# Side-chain replacements in a minibinder against a Sphaerobacter HPF/RaiA protein

The starting design is a helical minibinder of 72 residues. It lays its second and third helices against the target, an HPF/RaiA family ribosome-associated protein from Sphaerobacter. Every structure and outcome here is a computational prediction, with no assay behind it.

Target sequence: MRIHSNNPDLLTTALHATLAREAALLTHRLRGALQDPPLIDVTLTHRPDREDYTVHLLLRLEDRDLTATGEGSTPGVAIRDAFDALADAITPCIVARRRPAHVSTAESRS

Starting binder: MITKEEFEKKLKEFYEEAKKTGDYEKQLYELGDFFDKEYWKNRSKFSKQEQKEMESARVEYYDKLSEPILAQ

Structure prediction before any mutation:
């Protein structure tokens, strides 16, 4: 995991731990769909005039890259929002890759 | 403003509540929100030593809350 910010003072031990924990929870939730460990690049941006944080996530998969963005009034809210958006972005990719027999028109079996 | 001692007590309370209810994910979220609102907002008002200790405590309890989730 690589982490960048326009304000390096935001790159605390607690922030690193939060990002690592979110990545682990995402990998656990999507077990079988992500490789170990997932390749996630993080960019944390602070807009000091608005007390606003943006988190951009780039997830590198074997066949594509996925991005997600989250926002919040604190880094933690922005991180949570970004990881929720990433999970939503991954879900269709997993479903499209693996379609059990319930969805195939010719091969559907219950 | 929350003190370091009150902050650390609250972190322990999130973990104890999770053990009591079994809802570790809820308490993980609540702890994260609490940290951002009470610690992060006031970060510059704590000494460097307090910042180190409070951030270490937050890491400790985040790990304790996430372990049962990751074990499922």
């Amino acid at each position: 995991m690589r982490i960048h910010s326009n304000n390096p003072d935001l790159l605390t031990t607690a922030l690193h731990a939060t990002l690592a924990r979110e990545a682990a929870l995402l990998t656990h939730r999507l077990r079988g769909a992500l490789q170990d460990p997932p390749l996630i690049d993080v960019t944390l941006t602070h807009r000091p005039d608005r007390e606003d944080y943006t988190v951009h996530l780039l997830l590198r998969l074997e066949d594509r890259d996925l991005t997600a963005t989250g926002e919040g009034s604190t880094p933690g809210v922005a991180i949570r929002d970004a990881f929720d958006a990433l999970a939503d972005a991954i879900t269709p990719c997993i479903v499209a890759r693996r379609r059990p027999a319930h969805v195939s028109t010719a091969e559907s079996r219950s | 403003m929350i003190t370091k001692e009150e902050f650390e007590k609250k972190l322990k309370e999130f973990y104890e509540e999770a053990k009591k209810t079994g809802d570790y994910e809820k308490q993980l979220y609540e702890l994260g929100d609490f940290f951002d609102k009470e610690y992060w907002k006031n970060r510059s008002k704590f000494s460097k030593q307090e910042q180190k200790e409070m951030e270490s405590a937050r890491v400790e309890y985040y790990d304790k809350l996430s372990e049962p989730i990751l074990a499922q």

Binder helix 3 follows a target helix from Ala14 to His28, presenting Glu55, Arg58, Val59, Tyr62, Ser66, Ile69 and Leu70. On binder helix 2, Asp36 hydrogen-bonds to target Thr74 and the Val77 backbone, while Trp40 rests against target Leu10 and Pro75 and hydrogen-bonds to Tyr53. Each step makes one replacement in the working design, meaning the best binder so far, and is compared with it.

## Serine 66 to alanine

This replacement is predicted to be deleterious. Ser66, on helix 3, lies against target Arg21, and the alanine variant cannot be placed confidently on the target. A small hydroxyl may suit the charged neighbour better than a bare methyl group. Serine stays.

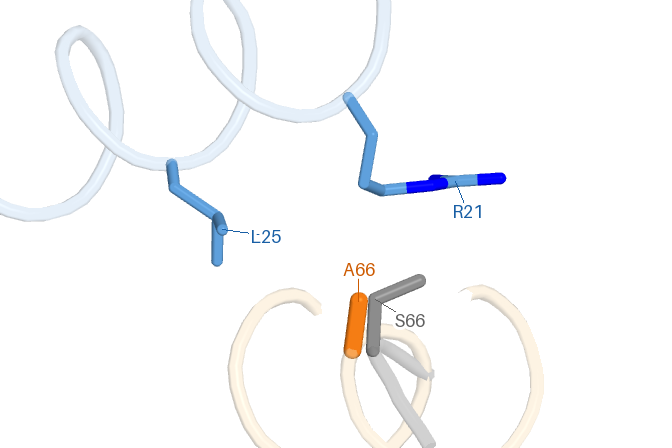
Serine 66 to alanine beside target Arg21 and Leu25, with the old side chain gray, the new one orange and target residues blue. Each close-up shows one of several predicted models, with close polar atoms joined by dashes; the text follows the consensus of the predictions, so the two can differ.

## Tyrosine 62 to phenylalanine

Computed binding goes down with phenylalanine, so tyrosine is kept. Tyr62 also rests on target Arg21, one helical turn from Ser66. Only the hydroxyl is removed, which suggests that the ring's polar tip matters here, although the variant's pose is too uncertain to show how.

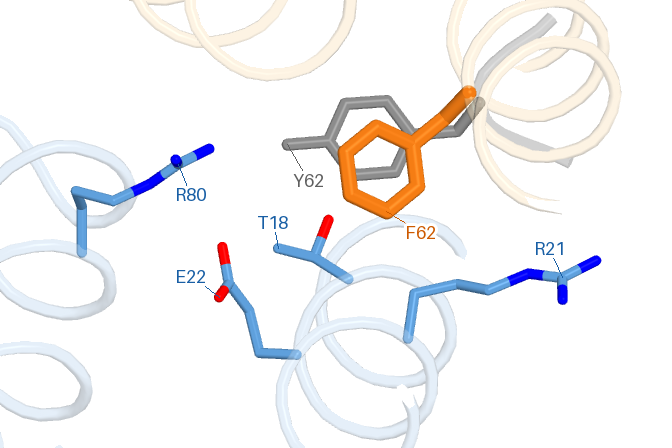
Tyrosine 62 to phenylalanine, with target Thr18, Arg21, Glu22 and Arg80.

## Leucine 70 to tyrosine

Predicted affinity decreases sharply. Near the end of helix 3, Leu70 nestles against target Ala24, Leu25 and His28; with tyrosine, no reliable complex emerges. A long, rigid ring ending in a hydroxyl probably fits this largely nonpolar patch poorly. The replacement is dropped.

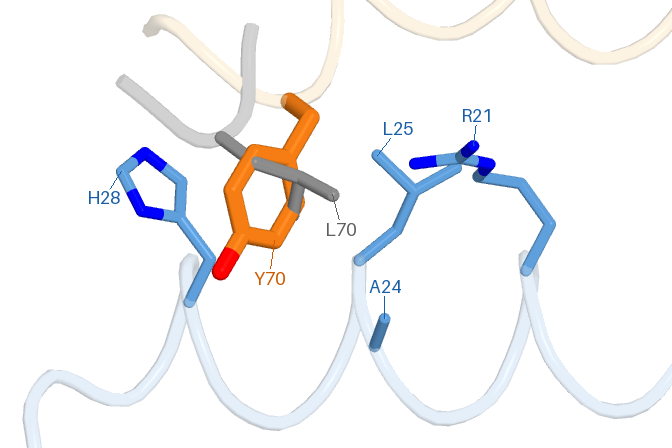
Leucine 70 to tyrosine among target Arg21, Ala24, Leu25 and His28.

## Tyrosine 29 to alanine

This step is predicted to be neutral. Tyr29 on helix 2 leans on target Arg80, whereas alanine hardly reaches it. Losing a whole ring at no clear cost suggests that this contact contributes little. With nothing gained, the working design keeps tyrosine.

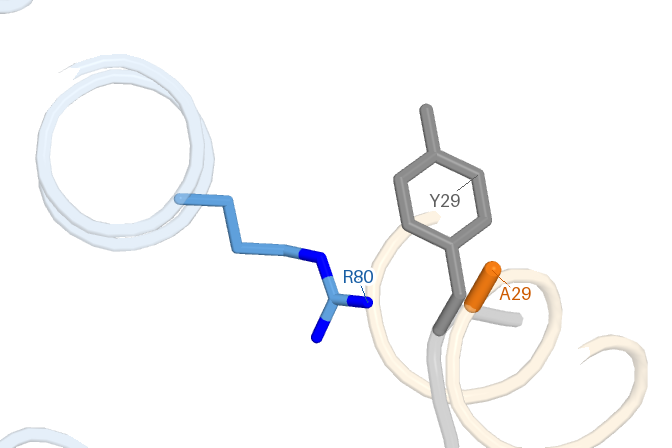
Tyrosine 29 to alanine next to target Arg80.

## Arginine 43 to leucine

Leucine is expected to hurt binding and is not adopted. Arg43, on helix 2, only grazes target Asp9 and Thr12, and the variant's placement is uncertain. Opposite charges attract without close packing, so losing a positive charge near Asp9 is a plausible cause.

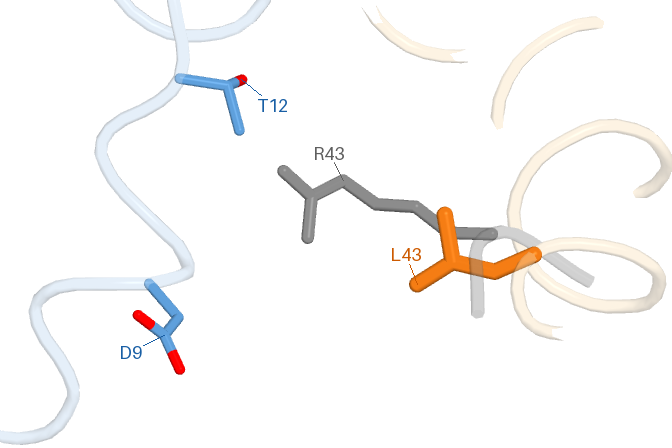
Arginine 43 to leucine near target Asp9 and Thr12, with the variant overlaid on the earlier design's pose.

## Arginine 58 to phenylalanine

Predicted affinity increases, and Phe58 enters the working design. Arginine at this helix 3 position touches and hydrogen-bonds to target Thr18; phenylalanine instead settles on target Ala14. Covering alanine's methyl group with a nonpolar ring may be worth more than a hydrogen bond that competes with water.

Helix 2 contacts change too: binder Lys41 now meets target Thr74, while binder Tyr29 leaves target Arg80.

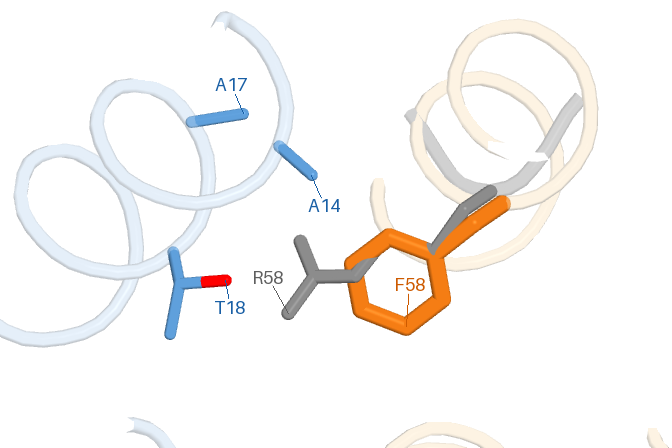
Arginine 58 to phenylalanine, with target Ala14, Ala17 and Thr18.

## Leucine 70 to methionine

Methionine is predicted to diminish binding. In the working design, Leu70 touches target Arg21, Ala24, Leu25 and His28. Methionine keeps those partners and adds a hydrogen bond from its backbone to His28, so the contacts do not explain the decline. Holding its more flexible chain still may carry a cost. Leucine remains.

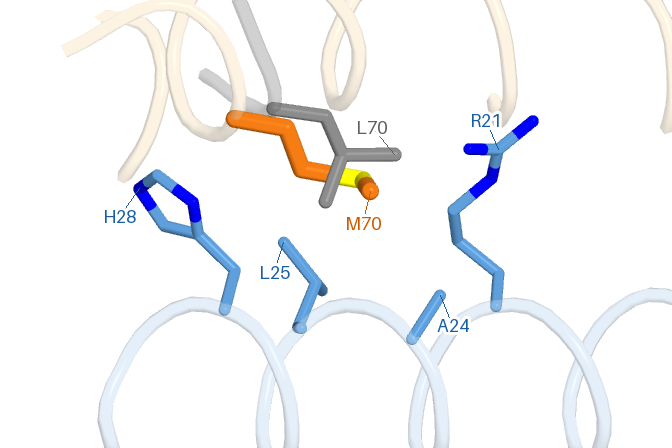
Leucine 70 to methionine against target Arg21, Ala24, Leu25 and His28.

## Isoleucine 69 to threonine

Computed binding falls, and the working design is unchanged. Both residues, late in helix 3, touch target Leu25 and hydrogen-bond through their backbone to target His28. The variant also regains the contact between binder Tyr29 and target Arg80. Threonine is branched like isoleucine but smaller and polar, so it probably covers Leu25 less well.

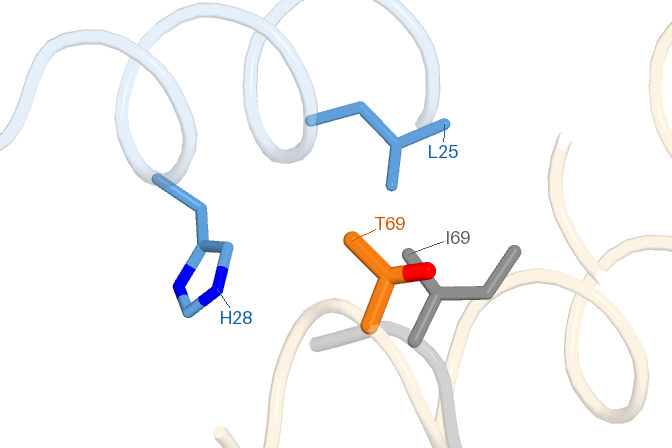
Isoleucine 69 to threonine beside target Leu25 and His28.

## Leucine 70 to phenylalanine

The replacement is predicted to be deleterious and is set aside. Phenylalanine meets target Arg21, Ala24, Leu25 and His28 just as leucine does, and binder Tyr29 returns to target Arg80. The partners alone give no explanation; a flat ring may match this surface less closely than leucine's forked tip.

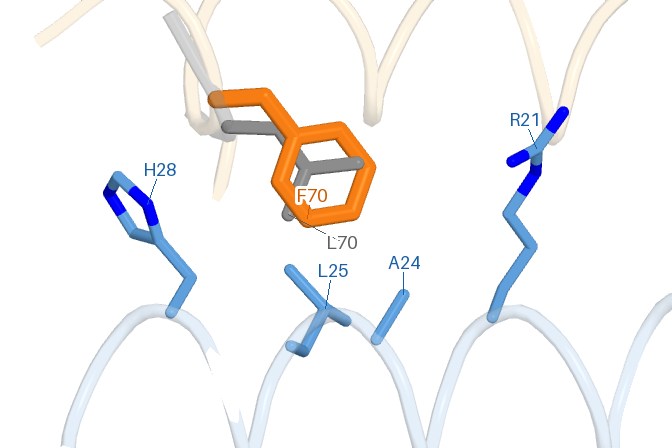
Leucine 70 to phenylalanine, with target Arg21, Ala24, Leu25 and His28.

## Leucine 70 to valine

Valine is expected to hurt binding badly, so leucine is retained. The variant yields no dependable pose. Valine is nonpolar but one carbon shorter, and may fail to span the patch from target Arg21 to His28. It also branches right beside the backbone, which is less favorable in a helix.

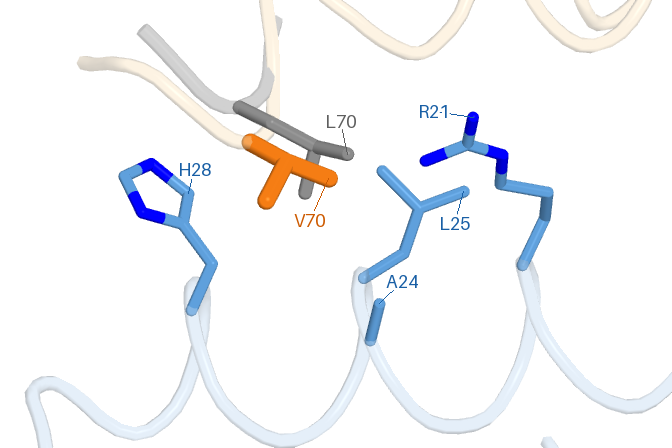
Leucine 70 to valine facing target Arg21, Ala24, Leu25 and His28.

## Tryptophan 40 to tyrosine

Predicted affinity drops steeply. In the working design, Trp40 on helix 2 lies across target Leu10, Thr74 and Pro75, while the tyrosine variant's position is unresolved. Tryptophan's fused rings offer a broad face for leucine and proline, which a single ring probably cannot match. Trp40 stays.

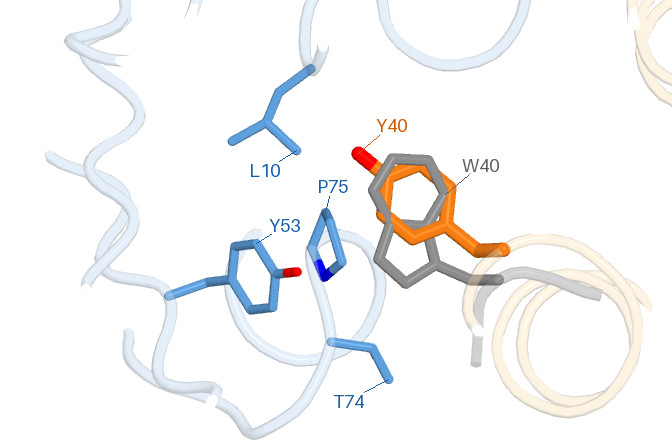
Tryptophan 40 to tyrosine among target Leu10, Tyr53, Thr74 and Pro75.

## Leucine 70 to threonine

Threonine is predicted to be strongly deleterious and is discarded. There is no trustworthy arrangement to compare with leucine's contacts around target Ala24 and Leu25. Threonine shares valine's short, branched shape and adds polarity, so insufficient nonpolar reach is again a reasonable reading.

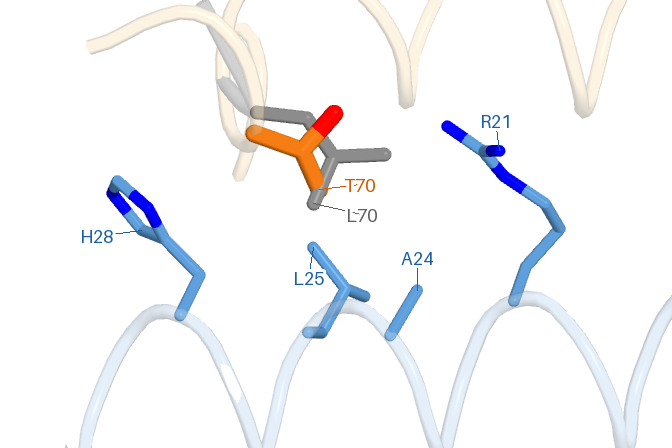
Leucine 70 to threonine near target Arg21, Ala24, Leu25 and His28.

## Isoleucine 69 to glutamine

Computed binding goes down by a wide margin. Isoleucine covers target Leu25 and holds its backbone against His28, but the glutamine variant cannot be positioned with confidence. Together with threonine at this position, the result suggests that Leu25 needs a hydrocarbon partner. Isoleucine is kept.

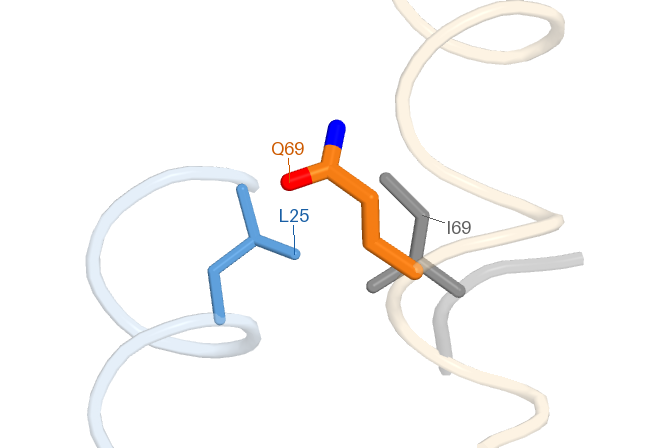
Isoleucine 69 to glutamine next to target Leu25.

## Aspartate 63 to glutamine

Predicted affinity is essentially unchanged. Asp63 on helix 3 touches target Arg21 and forms a salt bridge with it. Glutamine keeps the contact without the charge pairing, and binder Ser66 and Leu70 also lose touch with Arg21. The bridge appears to add little, perhaps because water screens it. The working design retains aspartate.

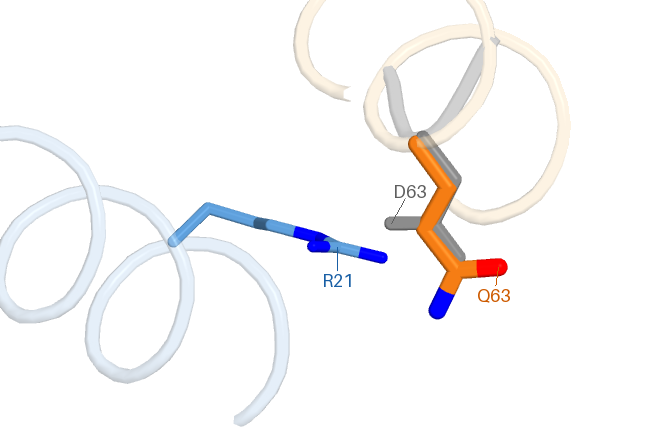
Aspartate 63 to glutamine beside target Arg21.

## Leucine 70 to tryptophan

Tryptophan is predicted to diminish binding greatly and is not carried forward. How this variant would sit is unclear. Its side chain is probably too bulky for leucine's place between target Arg21 and His28, consistent with the losses for the smaller aromatic rings.

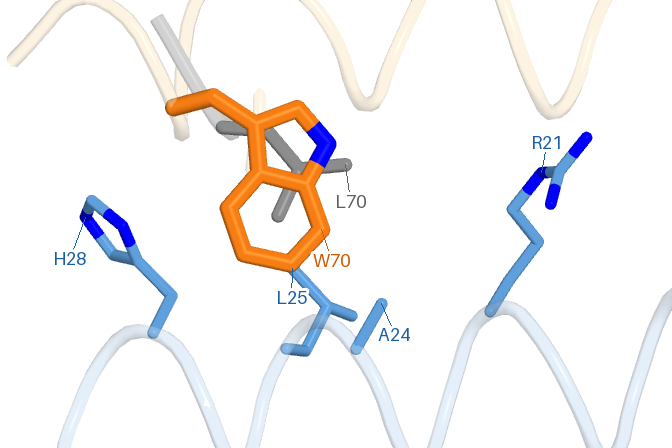
Leucine 70 to tryptophan, with target Arg21, Ala24, Leu25 and His28.

## Phenylalanine 58 to tryptophan

This replacement is expected to hurt, so Phe58 remains. Either side chain rests on target Ala14. Farther along helix 3, Glu67 gains a salt bridge to target Arg21 while Ser66 loses its contact there. The larger ring system finds no new partner and may nudge the helix into a poorer fit.

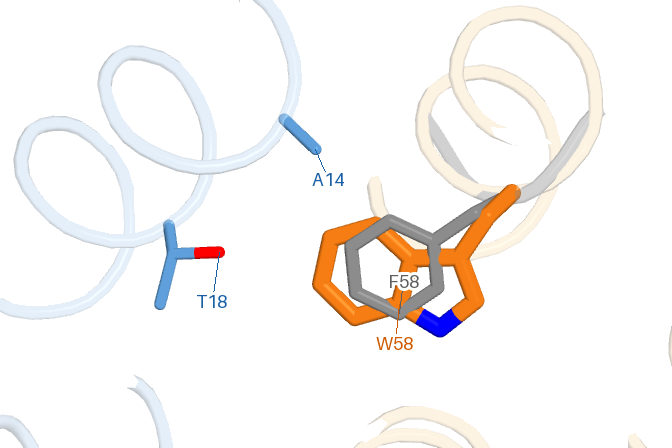
Phenylalanine 58 to tryptophan near target Ala14 and Thr18.

## Leucine 11 to alanine

Alanine is predicted to boost binding substantially and joins the working design. Position 11 is on helix 1, and neither residue makes a consistent target contact. Elsewhere, binder Arg43 gains a hydrogen bond to the target Asp9 backbone, and the binder Gln72 backbone gains one to target Arg31. Binder Asp36 loses its bond to the target Val77 backbone.

The effect is presumably indirect. A smaller side chain may let the binder's helices settle differently, though the contacts do not establish that.

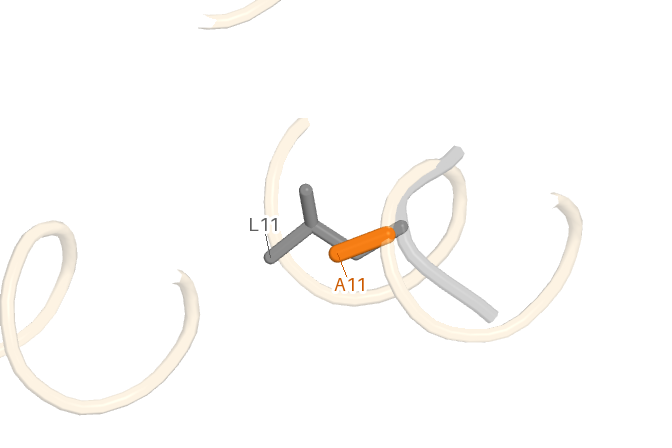
Leucine 11 to alanine, with no target residue near enough to be drawn.

## Phenylalanine 35 to methionine

Computed binding goes up, and methionine is adopted. Phe35 on helix 2 sits against target Ala14, which Met35 only brushes. Reduced contact does not itself explain a gain. Since binder Phe58 also lies on Ala14, a flexible chain at position 35 may relieve crowding there.

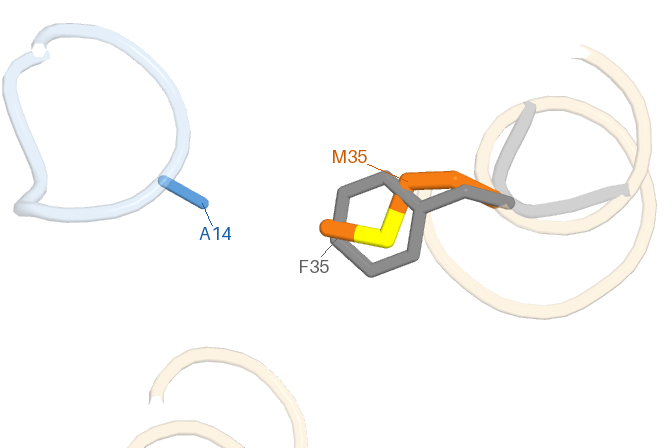
Phenylalanine 35 to methionine beside target Ala14.

## The resulting design

The best design overall combines leucine 11 to alanine, phenylalanine 35 to methionine and arginine 58 to phenylalanine. Its predicted binding is far better than the starting design's, and its interface is modelled with confidence.

Final binder: MITKEEFEKKAKEFYEEAKKTGDYEKQLYELGDFMDKEYWKNRSKFSKQEQKEMESAFVEYYDKLSEPILAQ

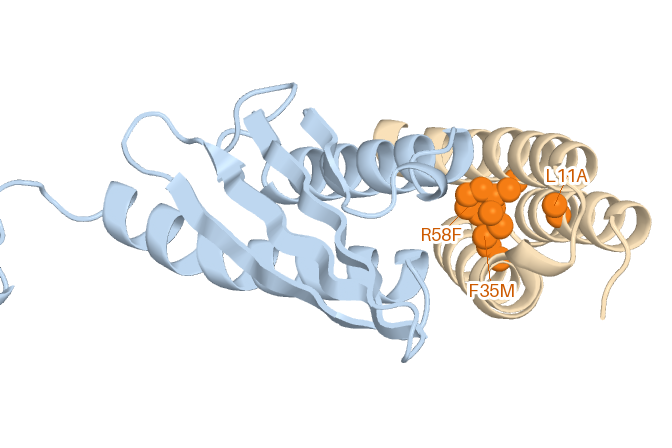
The whole final complex, with the target pale blue, the binder pale orange and side chains that differ from the start as orange spheres.

## What this target wants from a binder

The predictions favor nonpolar side chains of well-matched size at both ends of the target helix. At target Ala14, binder position 58 does better with phenylalanine than with arginine or tryptophan, with Val59 alongside. Around target Ala24, Leu25 and His28, they favor binder Ile69 and Leu70. Between these patches, binder Tyr62 and Ser66 do better with their hydroxyls beside target Arg21.

On helix 2, the predictions favor Trp40's broad ring against target Thr74 and Pro75, and positively charged Arg43 near target Asp9. The final model also has salt bridges from binder Arg43 and Lys48 to target Asp9 and from binder Asp36 to target Arg80. Binder Asp36, Lys41 and Glu55 hydrogen-bond to target Thr74, Ser73 and Thr12, respectively. Of these charged binder residues, only Arg43 is tested by a replacement.

The ring of binder Tyr29 and the charge of Asp63 appear dispensable, while the smaller Ala11 and more flexible Met35 are predicted to help despite little or no target contact. The predictions argue against polar residues at binder position 69, a smaller ring at 40, a larger one at 58, and shorter, more flexible or aromatic substitutes for leucine at 70.